A phenylalanine near the start of a helix sits beside a strand on our target, a putative pterin-4-alpha-carbinolamine dehydratase from Microbacteriaceae. Facing it is a 63-residue minibinder. Every structure and binding effect here comes from computation, not experiment.

Target: MTRPQTLSPAETSDELRGSAFRHASGALSGSFRTPDFATGARLVALVAEIAEAMNHHPDVTLGWGSVTFALTSHDAGGVTARDLELARRISAAAKELGIEPESSSGG

Starting binder: PHQLRLNAAGLRAFARAVNEALRFAEEEDEEEDEAEERFKRRMARIFEDFARNGGELRFKRPD

Predicted starting complex, target first:
């Protein structure tokens, strides 16, 4: 019935300030530096639980030294408030595991 | 430089395997260092199996 409202990069900038996520090309993209595959796997398992609870799932790329999450709302054709919430919860899970973001300014 | 790409279904399956590995490590051994090492070894095996199988996780061997 109602279509979720998409948000522009300007509308998301305050929420994303200082986070691992940036808004570009209709998606939020966040990368995290990990010391090994096992640490990234732990983060992915926590994120899977969050995604199930929200019924909103990221695309995940898991490598040996990093994990990248891509968030978008396909039904809206862009970033919505649900993507921002998912990004926030992913960032909190990473922090709880001592995992450092990769992308903000250091990258 | 091998990578796992996981959509929603792949994410569910991978998370199930990780959570199982974590549960076994904690339930069988209360020493944190041994549990952590066992978990790391299982994850490394999963990654190598994925790389060996052309990027596909195999949990069952029907042969």
């Amino acid at each position: 019935m109602t279509r979720p409202q998409t948000l522009s990069p300007a509308e998301t900038s305050d929420e994303l300030r200082g986070s691992a996520f940036r808004h570009a090309s209709g998606a939020l993209s966040g990368s995290f530096r990990t010391p090994d595959f096992a640490t990234g796997a732990r983060l992915v398992a926590l994120v899977a639980e969050i995604a199930e609870a929200m019924n909103h799932h990221p695309d995940v790329t898991l490598g040996w030294g990093s994990v990248t999450f891509a968030l978008t709302s396909h039904d809206a054709g862009g970033v919505t408030a649900r993507d921002l919430e998912l990004a926030r919860r992913i960032s909190a899970a990473a922090k709880e595991l001592g995992i450092e973001p990769e992308s903000s300014s250091g990258g | 430089p091998h990578q796992l790409r996981l959509n929603a279904a792949g994410l569910r399956a991978f998370a199930r395997a990780v959570n199982e590995a974590l549960r076994f490590a904690e339930e069988e051994d209360e020493e944190e260092d041994e549990a952590e090492e066992r978990f790391k070894r299982r994850m490394a095996r999963i990654f190598e199996d994925f790389a060996r199988n052309g990027g596909e996780l195999r949990f069952k061997r029907p042969d």

That phenylalanine is the target's Phe37. The binder pairs a strand with the target's Val60 and Leu62 and lays two helices across the neighboring surface. All mutations are in the binder, and each mutant is compared with the baseline, the best design so far.

Q: Could alanine 8 to asparagine and leucine 22 to isoleucine weaken the interaction?

A: Unlikely; predicted binding stays similar. In the first helix, either residue at position 8 rests against target His57, and either at 22 only grazes target Arg42. We keep the starting design.

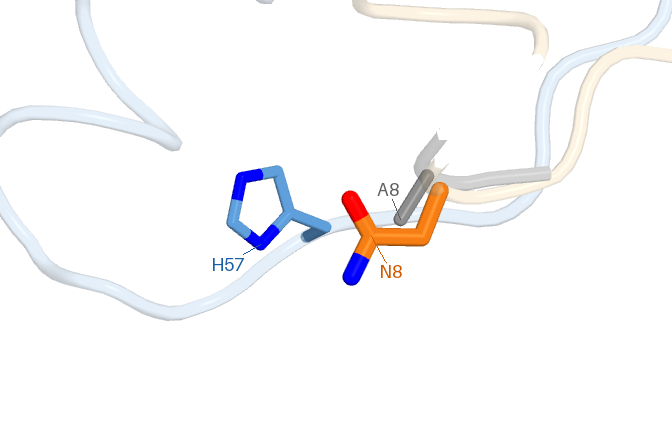
Alanine 8 to asparagine beside His57, with the old side chain gray, the new one orange and the target blue. Each close-up shows one of several predicted models, with close polar atoms joined by dashes; the text counts only contacts that most of the models share.

Q: Do histidine 2, leucine 11 and arginine 12, each to phenylalanine, plus phenylalanine 14 to isoleucine, damage binding?

A: They do; predicted binding suffers badly, and the mutant cannot be placed reliably. In the baseline's first helix, Leu11 nestles against target Ala48, Pro58 and Val60, Arg12 forms a salt bridge with target Glu52, and Phe14 lies among target Phe37, Ala41, Val44 and Leu62. Disturbing these probably matters more than replacing the peripheral His2.

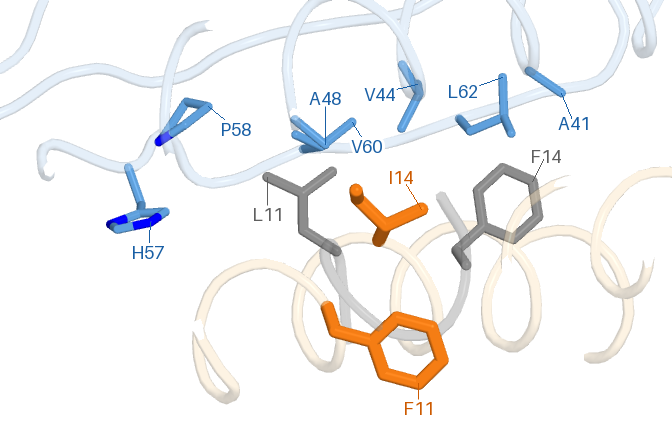
Leucine 11 to phenylalanine and phenylalanine 14 to isoleucine, near target Val44, Ala48, Val60 and Leu62.

Q: How would you rate phenylalanine 14 to lysine with valine 18 to tryptophan?

A: Very harmful, by prediction, with no dependable pose. Lysine would bring a charge into Phe14's hydrophobic seat, while tryptophan may be too large where Val18 meets target Ala41 and Ala45.

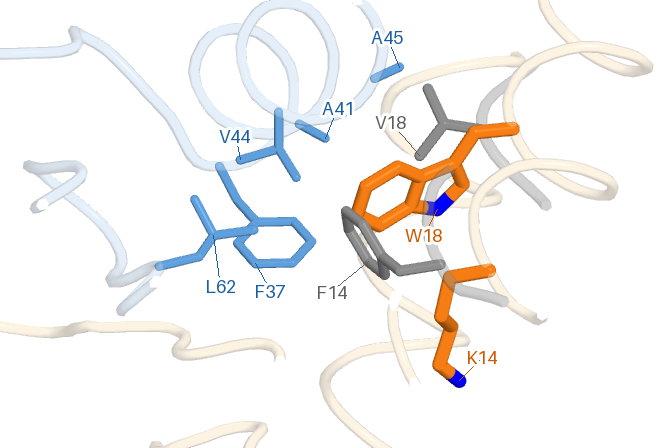
Phenylalanine 14 to lysine and valine 18 to tryptophan, overlaid on the baseline's pose near target Phe37, Ala41 and Ala45.

Q: Could leucine 11 to phenylalanine, phenylalanine 14 to tyrosine, glutamate 36 to tryptophan and lysine 40 to arginine weaken the interaction?

A: Yes, it is predicted to weaken greatly, leaving the pose uncertain. The first two mutations add bulk at hydrophobic contacts. In the second helix, tryptophan cannot replace Glu36's salt bridge to target Arg42, although arginine keeps the charge that Lys40 offers target Asp36.

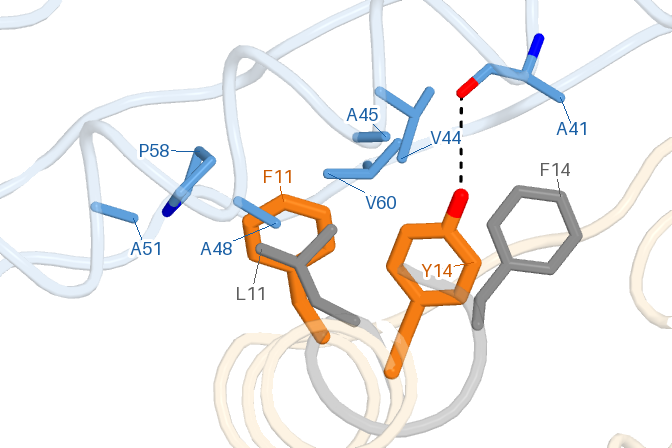
Leucine 11 to phenylalanine and phenylalanine 14 to tyrosine, near target Ala41, Val44, Ala48 and Val60.

Q: Do proline 1 to serine, histidine 2 to proline, glutamine 3 to valine and glutamate 48 to isoleucine damage binding?

A: They don't; predicted binding improves, and this becomes the baseline. Just before the binder's strand, Gln3 touched target Thr61, and Val3 reaches target Leu62 as well. Pro2 only brushes target Gly63, and positions 1 and 48 make no lasting contact. Valine's hydrophobicity and preference for an extended backbone may help, but its contribution is not isolated.

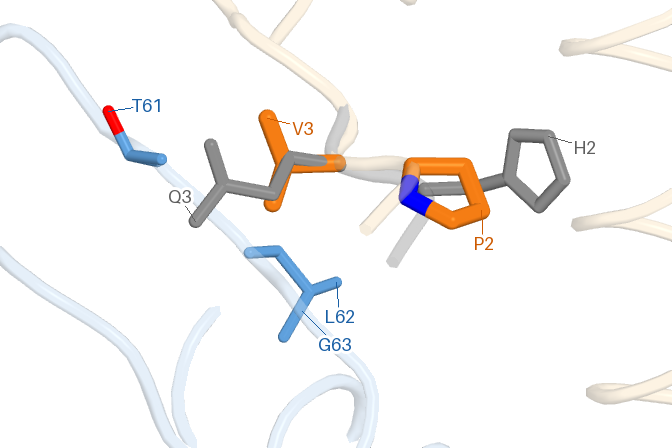
Glutamine 3 to valine and histidine 2 to proline, beside target Thr61, Leu62 and Gly63.

Q: How do arginine 5 to lysine and lysine 40 to leucine rate?

A: Most likely very harmful to predicted binding. Position 5 skims the target strand either way. Leu40 still touches target Ala38, but the salt bridge to target Asp36 is gone. Binder Ala15, Val18 and Met43 also lose their contacts with target Ala45, Ala41 and Ala38, respectively, suggesting that the bridge helps seat both helices.

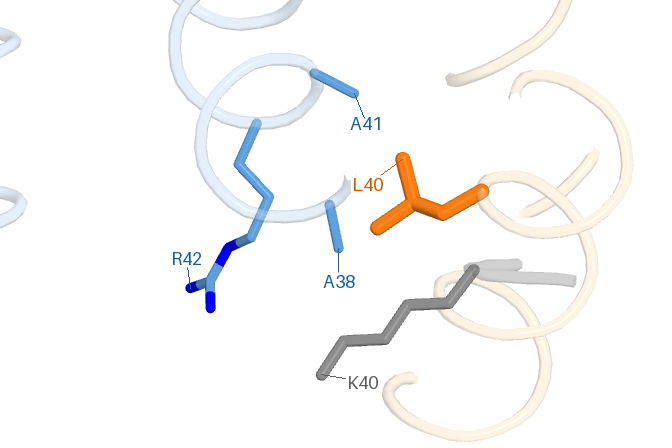
Lysine 40 to leucine near target Ala38, Ala41 and Arg42, with the baseline overlaid on the mutant's pose.

Q: Could glutamate 36 to glycine and phenylalanine 39 to alanine weaken the interaction?

A: Yes, a large loss is expected, and no clear pose emerges. In the baseline, Glu36 pairs with target Arg42, while Phe39 leans on that arginine and target Ala38. Trimming both side chains presumably sacrifices charge pairing and packing together.

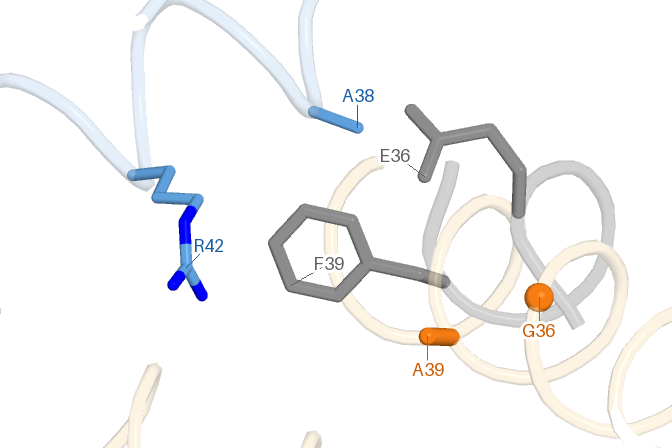
Phenylalanine 39 to alanine and glutamate 36 to glycine, near target Ala38 and Arg42.

Q: Is binding damaged by valine 3 to methionine, leucine 11 to tryptophan, methionine 43 to threonine and phenylalanine 47 to leucine?

A: It is; modelled binding suffers severely, with no trustworthy placement. Tryptophan may crowd target Ala48 and Pro58. In the second helix, smaller residues may leave gaps where Met43 covers target Phe37, Ala38 and Ala41 and where Phe47 meets target Phe37 and Trp64.

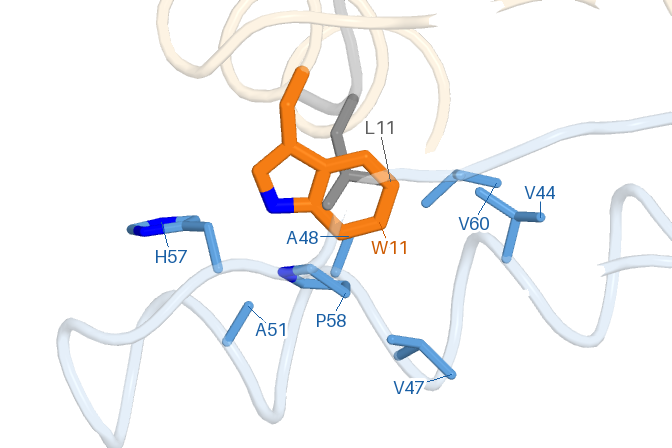
Leucine 11 to tryptophan among target Val44, Ala48, Pro58 and Val60.

Q: How would you rate leucine 4 to phenylalanine with valine 18 to leucine?

A: Strongly harmful, according to the prediction, which settles on no pose. Leu4, on the binder's strand, touches target Phe37, and Val18 faces the target helix's alanines. Both replacements are hydrophobic but larger, so crowding is a plausible cause.

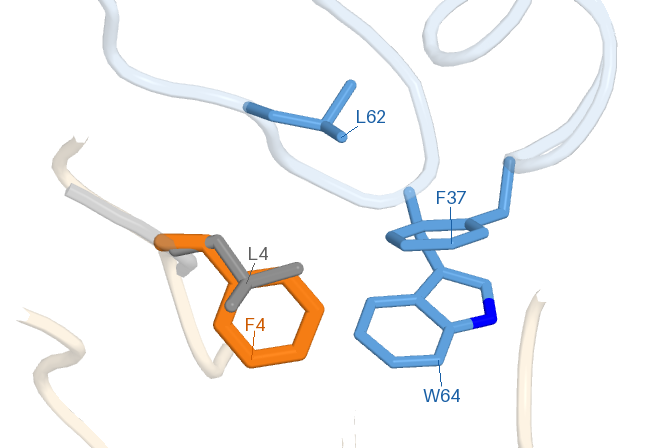
Leucine 4 to phenylalanine near target Phe37, Leu62 and Trp64.

Q: Could valine 3 to tyrosine, leucine 4 to aspartate, leucine 11 to alanine and phenylalanine 39 to tyrosine weaken the interaction?

A: Yes, computed binding falls sharply, and the pose is unresolved. Aspartate would put a charge against target Phe37, and alanine would leave much of Leu11's space empty. The tyrosines' effects cannot be separated from these.

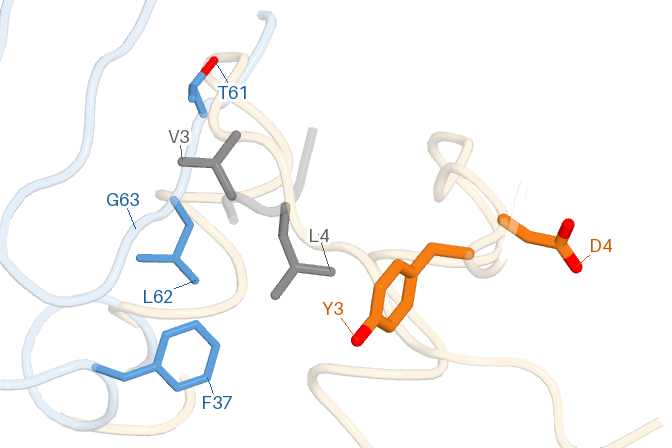
Valine 3 to tyrosine and leucine 4 to aspartate, overlaid on the baseline's pose near target Phe37, Thr61 and Leu62.

Q: Do leucine 4 to methionine and isoleucine 46 to valine damage binding?

A: No; binding is predicted to improve, and both mutations join the baseline. Met4 keeps the contact with target Phe37 and the backbone hydrogen bond to target Leu62. It also restores packing against Leu62, which Leu4 made at the start but had since lost. A flexible, unbranched chain may fit better here, though Val46, with no steady target contact, could contribute indirectly.

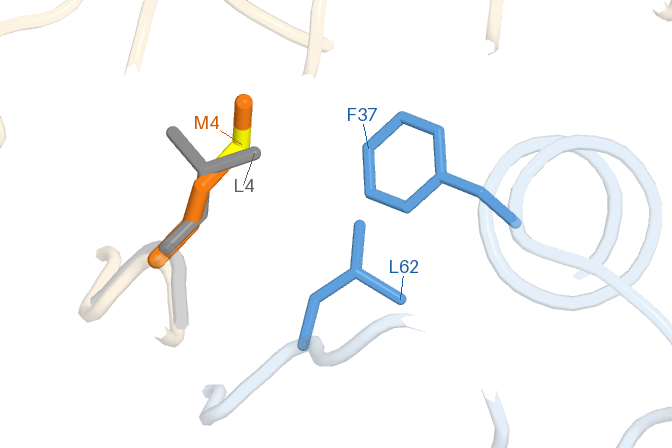
Leucine 4 to methionine beside target Phe37 and Leu62.

Q: How do the binder's alanine 13 to glutamate and arginine 42 to tyrosine rate?

A: Beneficial, most likely: predicted binding improves, and we carry both forward. These positions, one in each helix, make no persistent target contact before or after, so the contacts do not explain the gain.

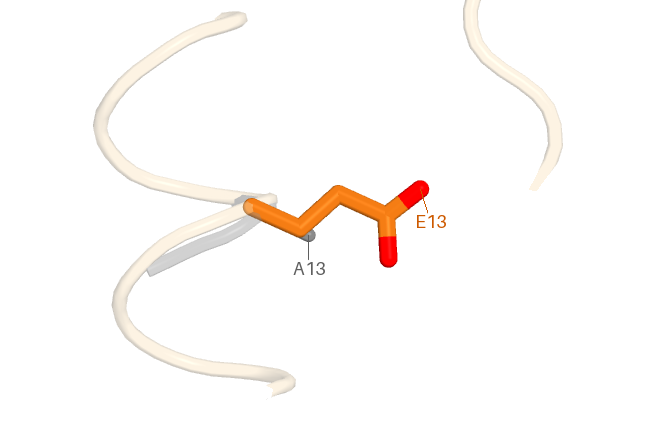
Alanine 13 to glutamate, with no target residue close enough to draw.

Q: Could asparagine 7 to aspartate and aspartate 33 to arginine weaken the interaction?

A: Unlikely; it is expected to stay similar. Loop position 7 only grazes target Asp59, which may be why a like charge is tolerated, and position 33 in the second helix does not engage the target. The baseline stands.

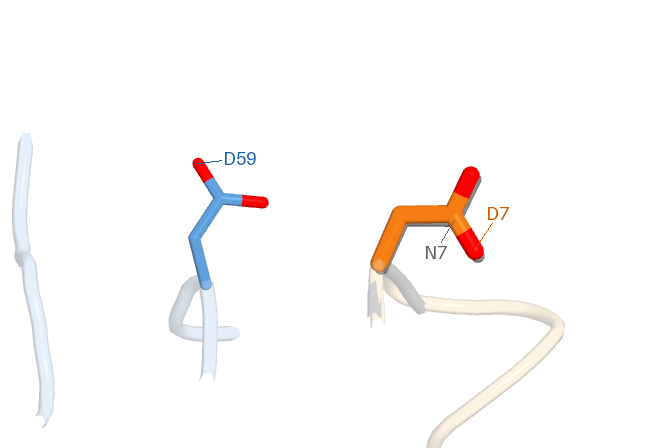
Asparagine 7 to aspartate near target Asp59.

Q: Is binding damaged by asparagine 19 to arginine and methionine 43 to glutamine?

A: It is; predicted binding drops steeply, without a convincing pose. Asn19 merely brushes target Ala45, whereas Met43 covers target Phe37, Ala38 and Ala41. Glutamine's polar amide probably suits that patch poorly despite its similar size, although the long arginine could also interfere.

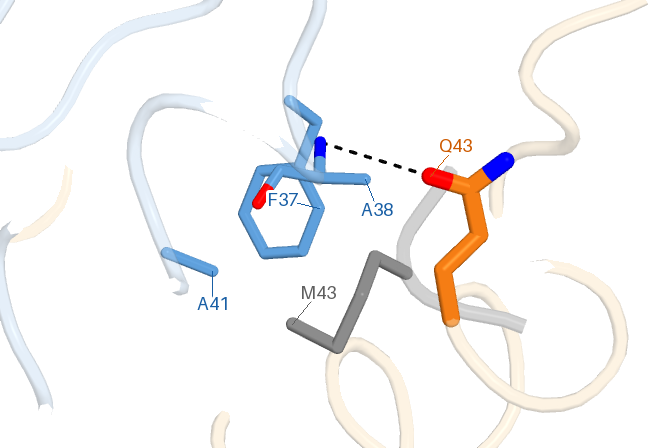
Methionine 43 to glutamine near target Phe37, Ala38 and Ala41.

Q: How would you rate methionine 4 to leucine, phenylalanine 14 to tyrosine, phenylalanine 39 to methionine and alanine 44 to glutamate?

A: Very harmful, by prediction, and the binder's position becomes uncertain. Leucine was accommodated at position 4 earlier, so suspicion falls elsewhere. Tyrosine adds a hydroxyl at a hydrophobic site, Met39 lacks the ring that lay against target Arg42, and glutamate adds bulk and charge where Ala44 touches target Trp64.

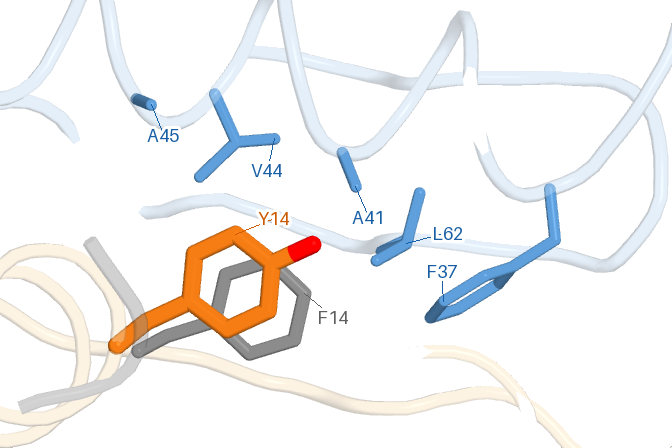
Phenylalanine 14 to tyrosine among target Phe37, Ala41, Val44 and Leu62.

Q: Could leucine 11 to serine, glutamate 36 to aspartate, alanine 44 to leucine and phenylalanine 47 to leucine weaken the interaction?

A: Yes, modelled binding is far weaker, with no reliable arrangement. Serine is small and polar for Leu11's hydrophobic seat, aspartate may fall short of target Arg42, and the leucines reshape the surface facing target Trp64. Any of these could contribute.

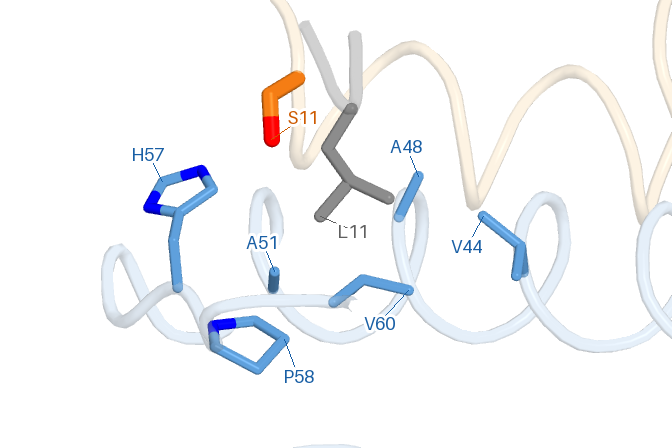
Leucine 11 to serine, overlaid on the baseline's pose near target Ala48, Pro58 and Val60.

The best design carries Ser1, Pro2, Val3, Met4, Glu13, Tyr42, Val46 and Ile48, and is predicted to bind far better than the start.

Its sequence: SPVMRLNAAGLREFARAVNEALRFAEEEDEEEDEAEERFKRYMARVFIDFARNGGELRFKRPD

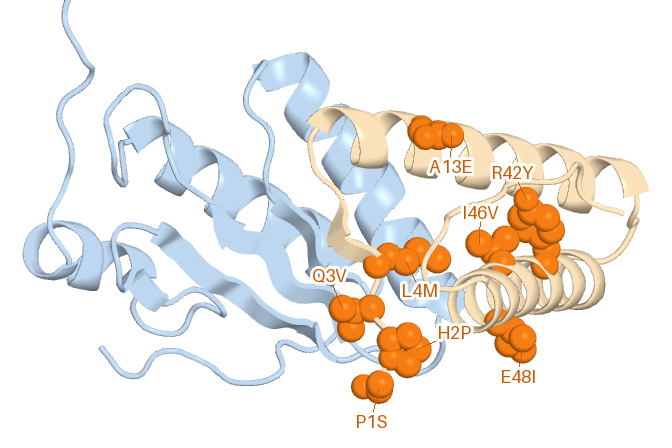
The final complex, with the target pale blue, the binder pale orange and side chains that differ from the start as orange spheres.

So what does this target want? The predictions favor a binder strand whose positions 4 and 6 make backbone hydrogen bonds to target Leu62 and Val60, with valine at 3 and flexible methionine at 4. They favor a hydrophobic enclosure for target Phe37, built from binder Met4, Phe14, Met43 and Phe47. Binder Leu11 and the compact Ala15 and Val18 extend this surface along the target helix, while binder Ala44 and Phe47 meet target Trp64.

Around that core, the predictions favor complementary charges: binder Arg12 for target Glu52, binder Lys40 for target Asp36, and binder Glu36, alongside the ring of Phe39, for target Arg42. They disfavor extra bulk at binder positions 11 and 18, a ring at 4, polar or charged residues in the core, and loss of the salt bridges. Because every mutant combines mutations, these preferences for individual positions remain inferences.